# Reading an antibody interface on a PTS EIIA domain

A lone histidine sits on a strand at this site, alongside loops and helices that expose leucines, prolines and lysines. The target is a PTS EIIA type-4 domain-containing protein from Bacillota, and the binder is an antibody Fv. Every structure and outcome here is a model's prediction, with no experiment behind it.

Target: MDKPQILLLTHGGWGMSLVKGVRMILGAVDFVDEVPLLPEMTLPEYLGKVKAQVEKLPEGSLILTDVFGGTTTNVGAKLGKDFNIKVYSGLNAPMLLEACSQITFTGALNPDTVLASGQEAVKDVVAEVMNAMNNR

Starting binder: VH: EVQLVQSGAEVKKPGSSVKVSCKASGYTFTLYSISWVRQAPGQGLEWMGEIAPEEDFAYYAQKFQGRVTITADESTSTAYMELSSLRSEDTAVYYCARGAEGQTYLAYWGQGTLVTVSS VL: NFMLTQPHSVSESPGKTVTISCTRSSGSIGASYVQWYQQRPGSAPTTVIYRDPERPSGVPDRFSGSIDSSSNSASLTISGLKTEDEADYYCQSLDVLYYNLVFGGGTKLTVL

The two are predicted to dock like this:
Amino acid sequence: MDKPQILLLTHGGWGMSLVKGVRMILGAVDFVDEVPLLPEMTLPEYLGKVKAQVEKLPEGSLILTDVFGGTTTNVGAKLGKDFNIKVYSGLNAPMLLEACSQITFTGALNPDTVLASGQEAVKDVVAEVMNAMNNR
Amino acid sequence: EVQLVQSGAEVKKPGSSVKVSCKASGYTFTLYSISWVRQAPGQGLEWMGEIAPEEDFAYYAQKFQGRVTITADESTSTAYMELSSLRSEDTAVYYCARGAEGQTYLAYWGQGTLVTVSS
Amino acid sequence: NFMLTQPHSVSESPGKTVTISCTRSSGSIGASYVQWYQQRPGSAPTTVIYRDPERPSGVPDRFSGSIDSSSNSASLTISGLKTEDEADYYCQSLDVLYYNLVFGGGTKLTVL
């Protein structure tokens, strides 16, 4: 049984920089790949490259994209639906860290908790600190 | 050798829909996307969207999202653009166009289809 | 999305040189390649410049394209101007984020 994979779809390929950060925390992470959308790519070129990766994804894998409504997300949504792979936009460091931690320590993904972790981690930090001080 | 031949001019009433066809020849239809670009009388060019026929994947300019549907029929090598809820400002020449190989610019253009929306 | 702004019209005498500007409203002009199209009345556009400075086969070398990062603009330059160059000219660039072929408003070139 192949372990789940994570496929990143980003404008310009910045997703691998997040993976580098996750590796500082978790060590070896060899189950994350990226298909960057580069400025000169045609839509068929990008679709073809993403499809080649999506069709290899094991059951229970996850696609993470950058901008909701953007090119990467719309391509991801099409191919994720075609191959029955979950797709979440708004890739951030907490989302990726949670997904990688789950695979590393459990061998599986729970997509709902990956999404929730990414959403919950986005805070107005100063307001949160002020709120915590008031509850003392 | 690459040719894009469009359907003929149409006159439509406000609130109706129009469907313009674009028959491609001289190349492998599924390997290239087809864009739709319109030009109102005396106005500039405006990209409406495009279809990648092999994946049956259409991408639309935000302005036209919800009103335009772009489709392709591989068996006839024909792309279609349908615009609904027509208004007088949709009066324009509608072009289909194909990119050069591996490029995003539009190298091959159909002859254009005049759509007139009047009461 | 960004806009590409062109002058509405330009004119110049035969044999002279004209430059048509194309200014990008937000983001860098260098973020995507700039194309230029020529359109004569009643005809579909044709490409005269692609990928900033490149000319398709058959386009005379008196047509040239350039990028100016400091003014956030592209330029089409036509030297040795001929009466046959009288046409509308459109710049175009790709919005990579939301995949949109953005056209400039067009410039009418008159050769007097």
């Amino acid at each position: 049984m192949d372990k789940p994979q994570i496929l990143l779809l980003t404008h310009g390929g910045w997703g691998m920089s997040l993976v580098k950060g996750v590796r500082m925390i978790l060590g070896a992470v060899d189950f994350v790949d990226e298909v960057p959308l580069l400025p000169e790519m045609t839509l068929p070129e990008y679709l073809g490259k993403v499809k080649a990766q999506v069709e290899k994804l094991p059951e229970g894998s996850l696609i993470l994209t950058d901008v909701f409504g953007g090119t990467t997300t719309n391509v991801g949504a099409k191919l994720g639906k075609d191959f029955n792979i979950k797709v979440y936009s708004g890739l951030n460091a907490p989302m990726l860290l949670e997904a990688c931690s789950q695979i590393t320590f459990t061998g599986a993904l729970n997509p709902d908790t990956v999404l929730a972790s990414g959403q919950e981690a986005v805070k107005d930090v100063v307001a949160e600190v002020m709120n915590a001080m008031n509850n003392r | 050798e690459v040719q894009l031949v469009q359907s003929g001019a149409e006159v439509k009433k406000p609130g109706s829909s129009v469907k313009v066809s674009c028959k491609a020849s001289g190349y492998t239809f599924t390997l290239y996307s087809i864009s739709w670009v319109r030009q109102a009388p005396g106005q500039g060019l405006e990209w409406m969207g495009e279809i990648a026929p092999e994946e049956d994947f259409a991408y639309y300019a935000q302005k036209f999202q919800g009103r335009v549907t772009i489709t392709a029929d591989e068996s006839t090598s024909t792309a279609y653009m349908e615009l609904s809820s027509l208004r007088s400002e949709d009066t324009a020449v509608y072009y289909c166009a194909r990119g050069a190989e591996g490029q995003t610019y539009l190298a091959y253009w159909g002859q254009g289809t005049l759509v007139t929306v009047s009461s | 999305n960004f806009m590409l702004t062109q002058p509405h019209s330009v004119s110049e005498s035969p044999g002279k040189t004209v430059t048509i500007s194309c200014t990008r409203s937000s983001g860098s002009i260098g973020a995507s390649y700039v194309q230029w199209y020529q359109q004569r009345p009643g005809s579909a556009p044709t490409t005269v410049i692609y990928r900033d400075p490149e000319r398709p086969s058959g386009v005379p070398d008196r047509f040239s394209g350039s990028i100016d990062s400091s003014s956030n603009s592209a330029s089409l330059t036509i030297s040795g101007l001929k009466t046959e160059d009288e046409a509308d000219y459109y710049c175009q660039s790709l919005d990579v984020l939301y995949y949109n072929l953005v056209f400039g408003g067009g410039t009418k070139l008159t050769v007097l």

H: and L: mark the binder's heavy and light chains, and unprefixed residues belong to the target. Numbering runs sequentially along each chain. Each design makes one swap in the running best, initially the starting binder.

## The loops around Pro39 and Pro44

Design 1 is L:L94D in CDR-L3, where L:Leu94 just grazes Pro39. Swapped into the running best, it is predicted to impair binding, so leucine stays. No reliable pose emerges, though a charge may be unwelcome beside the nonpolar proline ring.

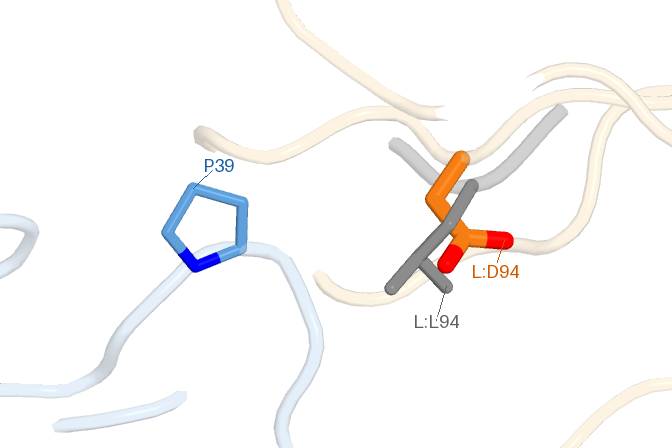
L:L94D, laid onto the earlier pose near Pro39, with the old side chain gray, the new one orange and target residues blue. The close-ups each come from a single predicted structure, whose polar contacts are dashed; only those that persist from model to model count as bonds in the text.

Design 2 is H:A52I in CDR-H2, where H:Ala52 only brushes Pro44 and Leu47. For this variant, predicted binding improves, and the swap is carried forward. Isoleucine rests against Leu43 and Pro44, plausibly covering more hydrophobic surface, although other contacts also rearrange.

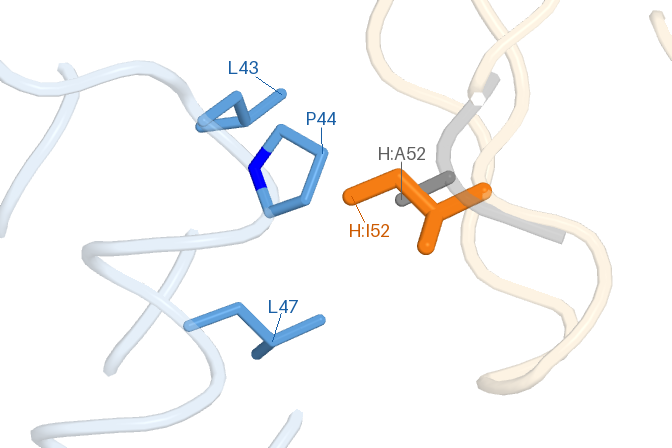
H:A52I with Leu43, Pro44 and Leu47.

Design 3 is H:T104N in CDR-H3, replacing a threonine that lies against Thr42. It is expected to bind about as tightly as the running best and is not kept. Asparagine adds hydrogen bonds to the Glu40 and Met41 backbones, perhaps offset by L:Tyr99 losing its bond to the Leu43 backbone.

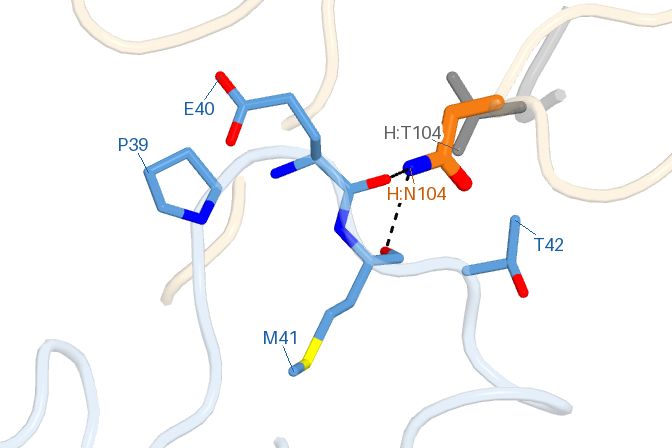
H:T104N with Pro39, Glu40, Met41 and Thr42.

## CDR-H2 and the helical face

Design 4 is H:E55I. H:Glu55 touches Leu47, forms a salt bridge with Lys51 and hydrogen-bonds through its backbone to Lys78. The swap sharply impairs modelled binding and is dropped. Without a dependable pose, contacts cannot explain this, but isoleucine may suit the two lysines poorly.

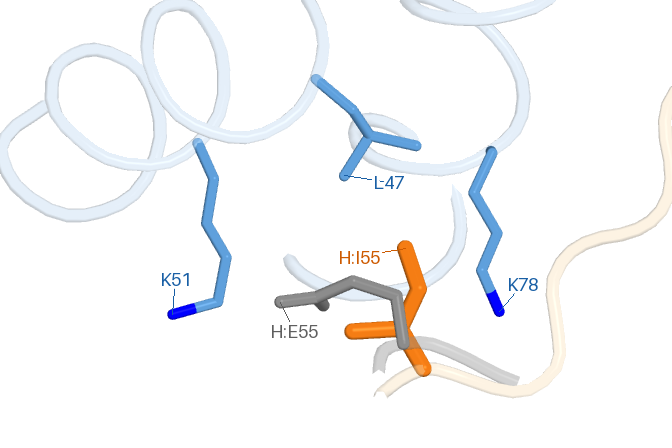
H:E55I with Leu47, Lys51 and Lys78.

Design 5 is H:Y59R. H:Tyr59 lies against Leu43, Thr71 and Asn74, hydrogen-bonding to the last. Predicted binding deteriorates, so the running best stands. Arginine retains only Leu43, while H:Glu50 and H:Phe57 both lose that leucine, suggesting that the long, charged side chain disturbs its neighbours.

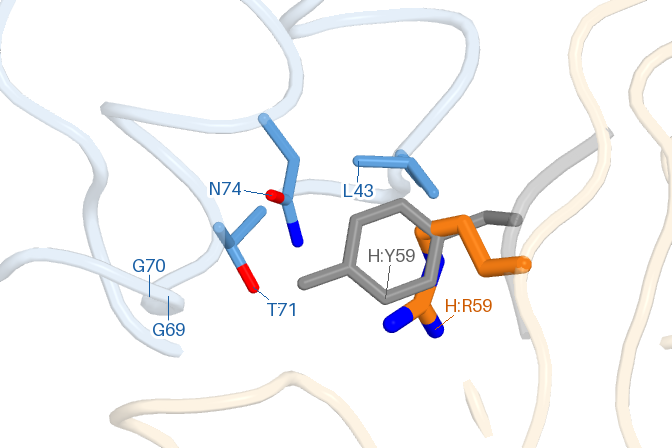
H:Y59R with Leu43, Thr71 and Asn74.

Design 6 is H:Y59N, replacing the same tyrosine against Leu43, Thr71 and Asn74. This variant is predicted to bind more tightly and becomes the running best. Asparagine also touches only Leu43, but its neighbours keep their hold there. H:Phe57 gains Asn74, and several CDR-L3 contacts reshuffle. A compact residue probably lets the surrounding loops settle better.

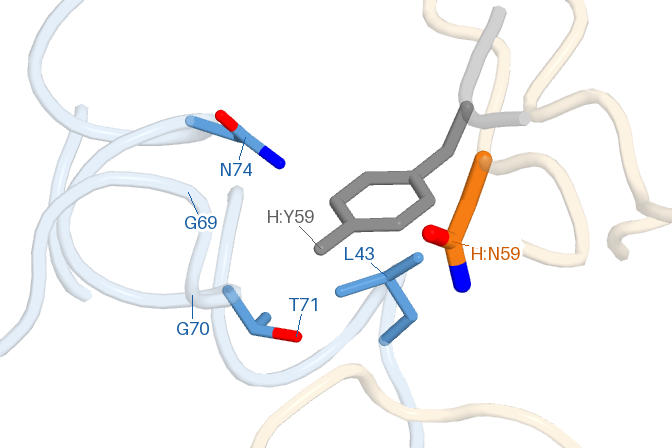
H:Y59N with Leu43, Thr71 and Asn74.

Design 7 is H:E50I, at a glutamate resting on Leu43. Swapped in, it greatly impairs computed binding and is discarded. Isoleucine hardly reaches Leu43, and CDR-L3 contacts shift. Glutamate's reach and shape may matter more here than added hydrophobicity.

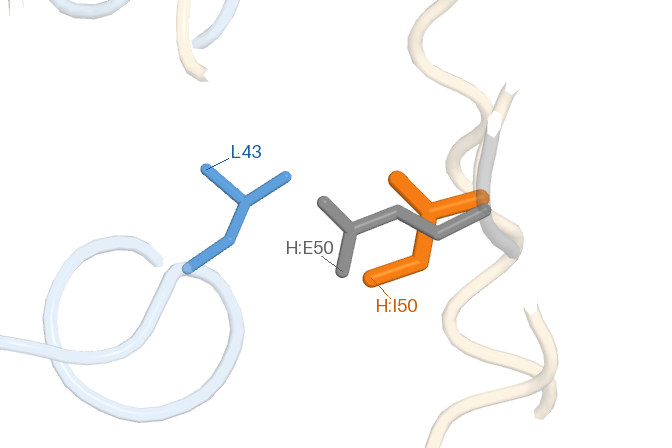
H:E50I with Leu43.

Design 8 repeats H:E55I, now alongside H:Asn59, with the glutamate still engaging Leu47, Lys51 and Lys78. Predicted binding deteriorates severely, and glutamate stays. Isoleucine keeps the Leu47 contact and the backbone bond to Lys78, but the salt bridge disappears and the pose shifts. The acidic side chain may help position this loop.

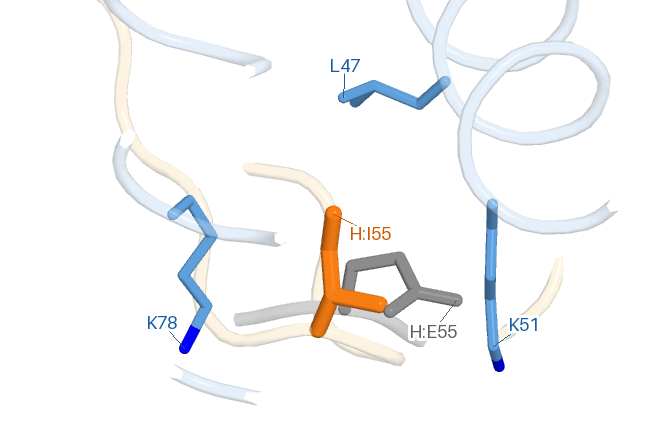
H:E55I with Leu47, Lys51 and Lys78.

## The His11 region and the stretch from Leu37 to Leu47

Design 9 is L:L97N. L:Leu97 nestles against His11 and Val67, while its backbone hydrogen-bonds to His11 and Thr71. The variant is expected to bind far less tightly than the running best and is set aside. The backbone bonds survive, but both packing contacts vanish, which suggests that nonpolar cover here matters.

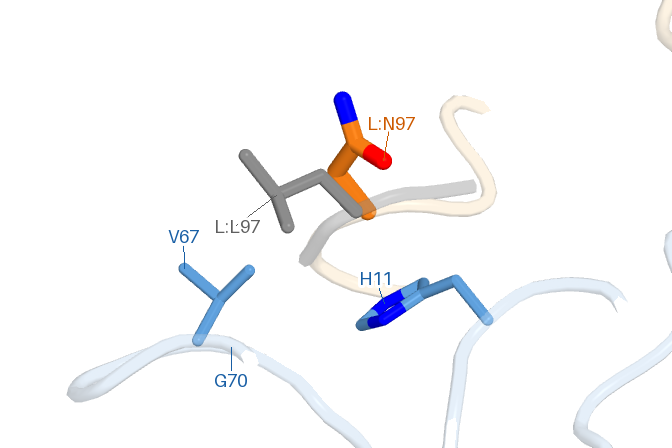
L:L97N with His11, Val67 and Gly70.

Design 10 is H:G102T in CDR-H3, where glycine skims Glu40 and Thr42. The swap does not appreciably alter predicted binding and is not retained. Threonine makes equally marginal contact, so it probably has little to add.

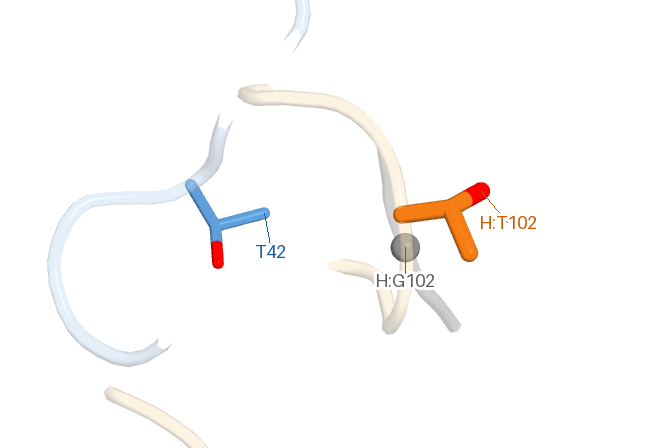
H:G102T with Thr42.

Design 11 is H:I52A, reverting the isoleucine that covers Leu43 and Pro44. Modelled binding persists about unchanged, and isoleucine stays. Alanine only grazes Pro44 and Leu47, and the H:Glu55 salt bridge is lost, but H:Ser33 picks up Pro44. Isoleucine's earlier advantage may depend on context, since H:Tyr59 has since become asparagine.

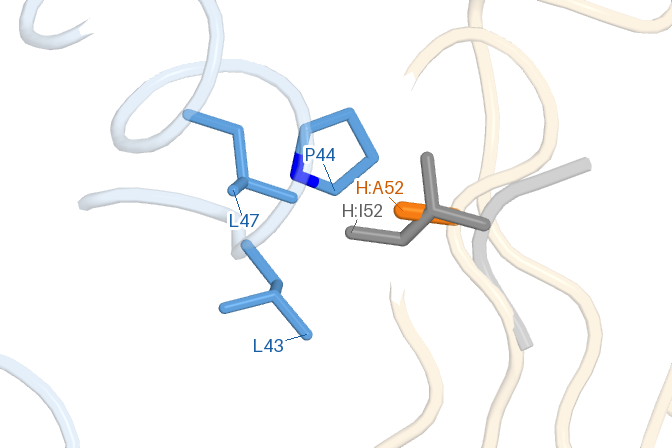
H:I52A with Leu43, Pro44 and Leu47.

Design 12 is L:Y99G. L:Tyr99 touches Leu37, Met41, Thr42, Leu43 and Thr71, and hydrogen-bonds to the Leu38 and Met41 backbones. The variant is predicted to bind less tightly, so tyrosine remains. Glycine keeps only a bond from its own backbone to Thr71, and losing the ring and hydroxyl likely explains the cost.

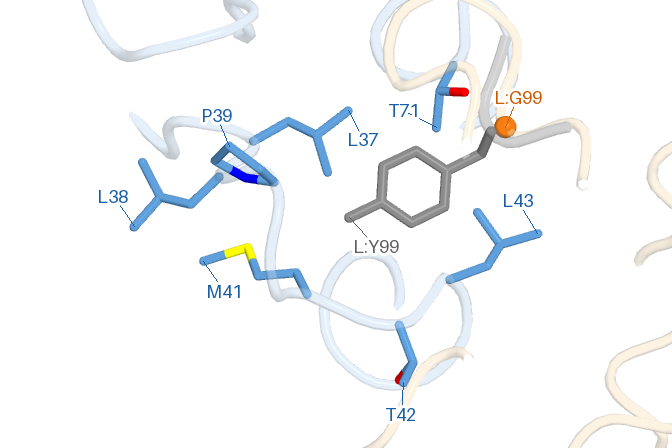
L:Y99G with Leu37, Leu38, Met41, Thr42, Leu43 and Thr71.

## Across the site, from the lysines to the strands

Design 13 is H:E55W, at the glutamate that meets Leu47, Lys51 and Lys78. Swapped into the running best, it strongly impairs predicted binding and is dropped. No trustworthy pose results. A bulky, neutral ring is plausibly a poor substitute for a flexible acid between lysines.

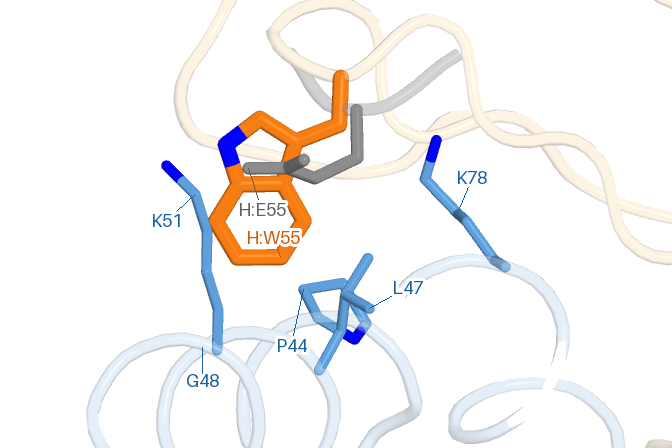
H:E55W with Pro44, Leu47, Gly48, Lys51 and Lys78.

Design 14 is L:V96F in CDR-L3. L:Val96 touches Pro39 and bonds through its backbone to His11. For this variant, computed binding improves, and it becomes the running best. Phenylalanine keeps both interactions and adds packing against His11, Leu37 and Leu38. The ring probably covers surface that valine is too small to span.

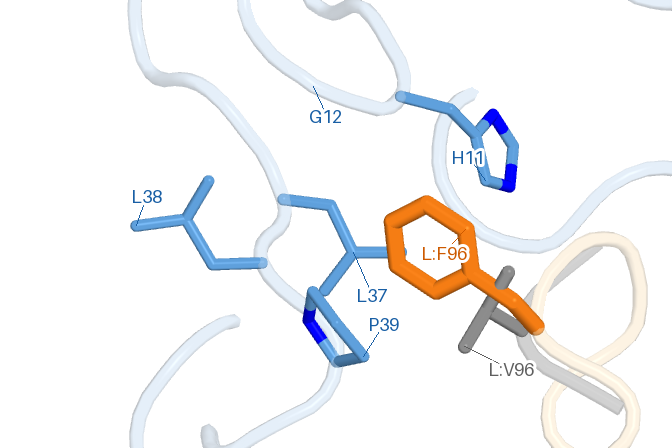
L:V96F with His11, Gly12, Leu37, Leu38 and Pro39.

Design 15 is H:N59W, at the asparagine touching Leu43. It is expected to bind far less tightly than the running best and is discarded. Tryptophan reaches Leu43, but H:Glu50 and H:Phe57 lose it, as they do with arginine. Crowding is the likely common cause.

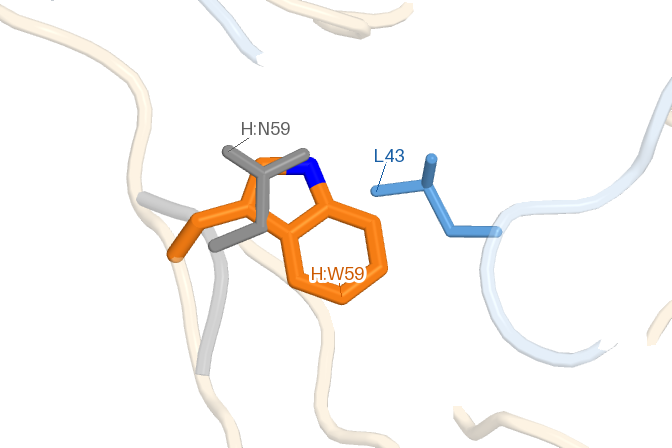
H:N59W with Leu43.

Design 16 tries H:E55I with L:Phe96 in place. The glutamate still engages Leu47, Lys51 and Lys78, and now sits near the similarly charged Asp82. The swap heavily impairs predicted binding, so glutamate stays. There is no reliable pose to inspect, but any relief from repulsion apparently fails to repay what is lost.

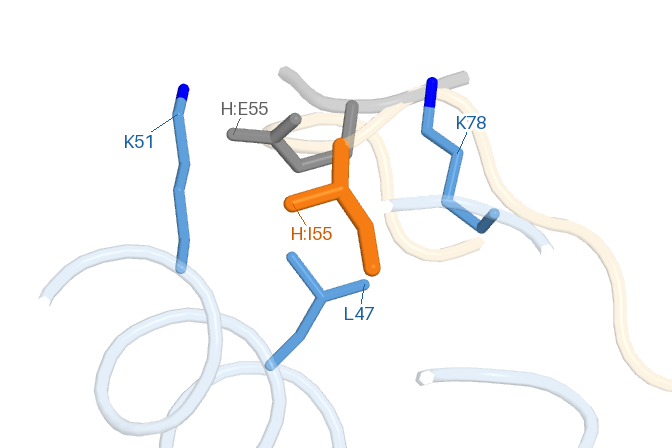
H:E55I, laid onto the earlier pose, with Leu47, Lys51 and Lys78.

Design 17 is H:F57I in CDR-H2, where the ring spans Leu43, Leu47, Asn74, Val75 and Lys78. Predicted binding deteriorates sharply, and phenylalanine is retained. Isoleucine reaches only Leu47 and Lys78, and H:Glu55 loses its backbone bond to Lys78. The smaller, branched side chain seems unable to fill the space between the helices.

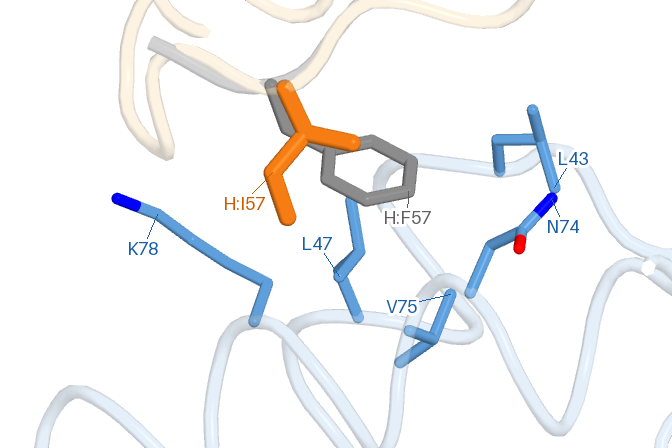
H:F57I with Leu43, Leu47, Asn74, Val75 and Lys78.

## The whole interface

The overall best is design 14, which carries H:A52I, H:Y59N and L:V96F. It is predicted to bind far better than the start, with a confidently modelled interface.

Final binder: VH: EVQLVQSGAEVKKPGSSVKVSCKASGYTFTLYSISWVRQAPGQGLEWMGEIIPEEDFANYAQKFQGRVTITADESTSTAYMELSSLRSEDTAVYYCARGAEGQTYLAYWGQGTLVTVSS VL: NFMLTQPHSVSESPGKTVTISCTRSSGSIGASYVQWYQQRPGSAPTTVIYRDPERPSGVPDRFSGSIDSSSNSASLTISGLKTEDEADYYCQSLDFLYYNLVFGGGTKLTVL

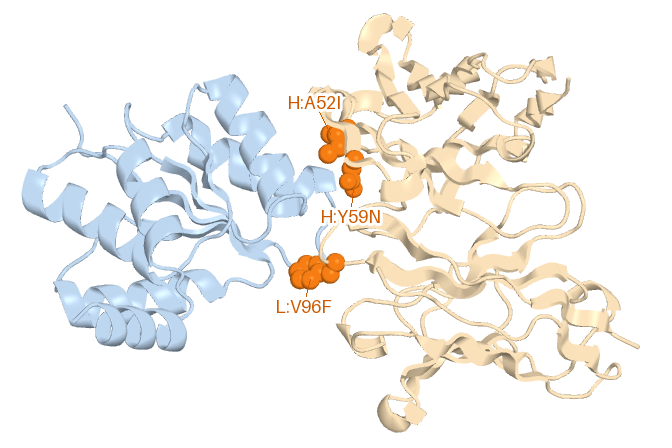
The final complex, with the target pale blue, the binder pale orange and side chains that differ from the start as orange spheres.

On the helical face, the predictions favor an aromatic ring at H:57 and glutamates at H:50 and H:55. Isoleucine is very costly at all three, as is tryptophan at H:55. The Lys51 salt bridge is probably only part of H:Glu55's value, because design 11 loses it without penalty. H:59 does best with compact, polar asparagine, while arginine and tryptophan appear to push neighbours off Leu43. Isoleucine at H:52 helps in one background and is neutral in another.

Around His11 and the adjoining loops, the predictions favor substantial hydrophobic side chains on a hydrogen-bonded CDR-L3 backbone: phenylalanine at L:96, leucine at L:97 and tyrosine at L:99. They argue against an acid at L:94, a polar amide at L:97 or stripping the side chain from L:99. The CDR-H3 swaps near Thr42 make little predicted difference, even when they add hydrogen bonds.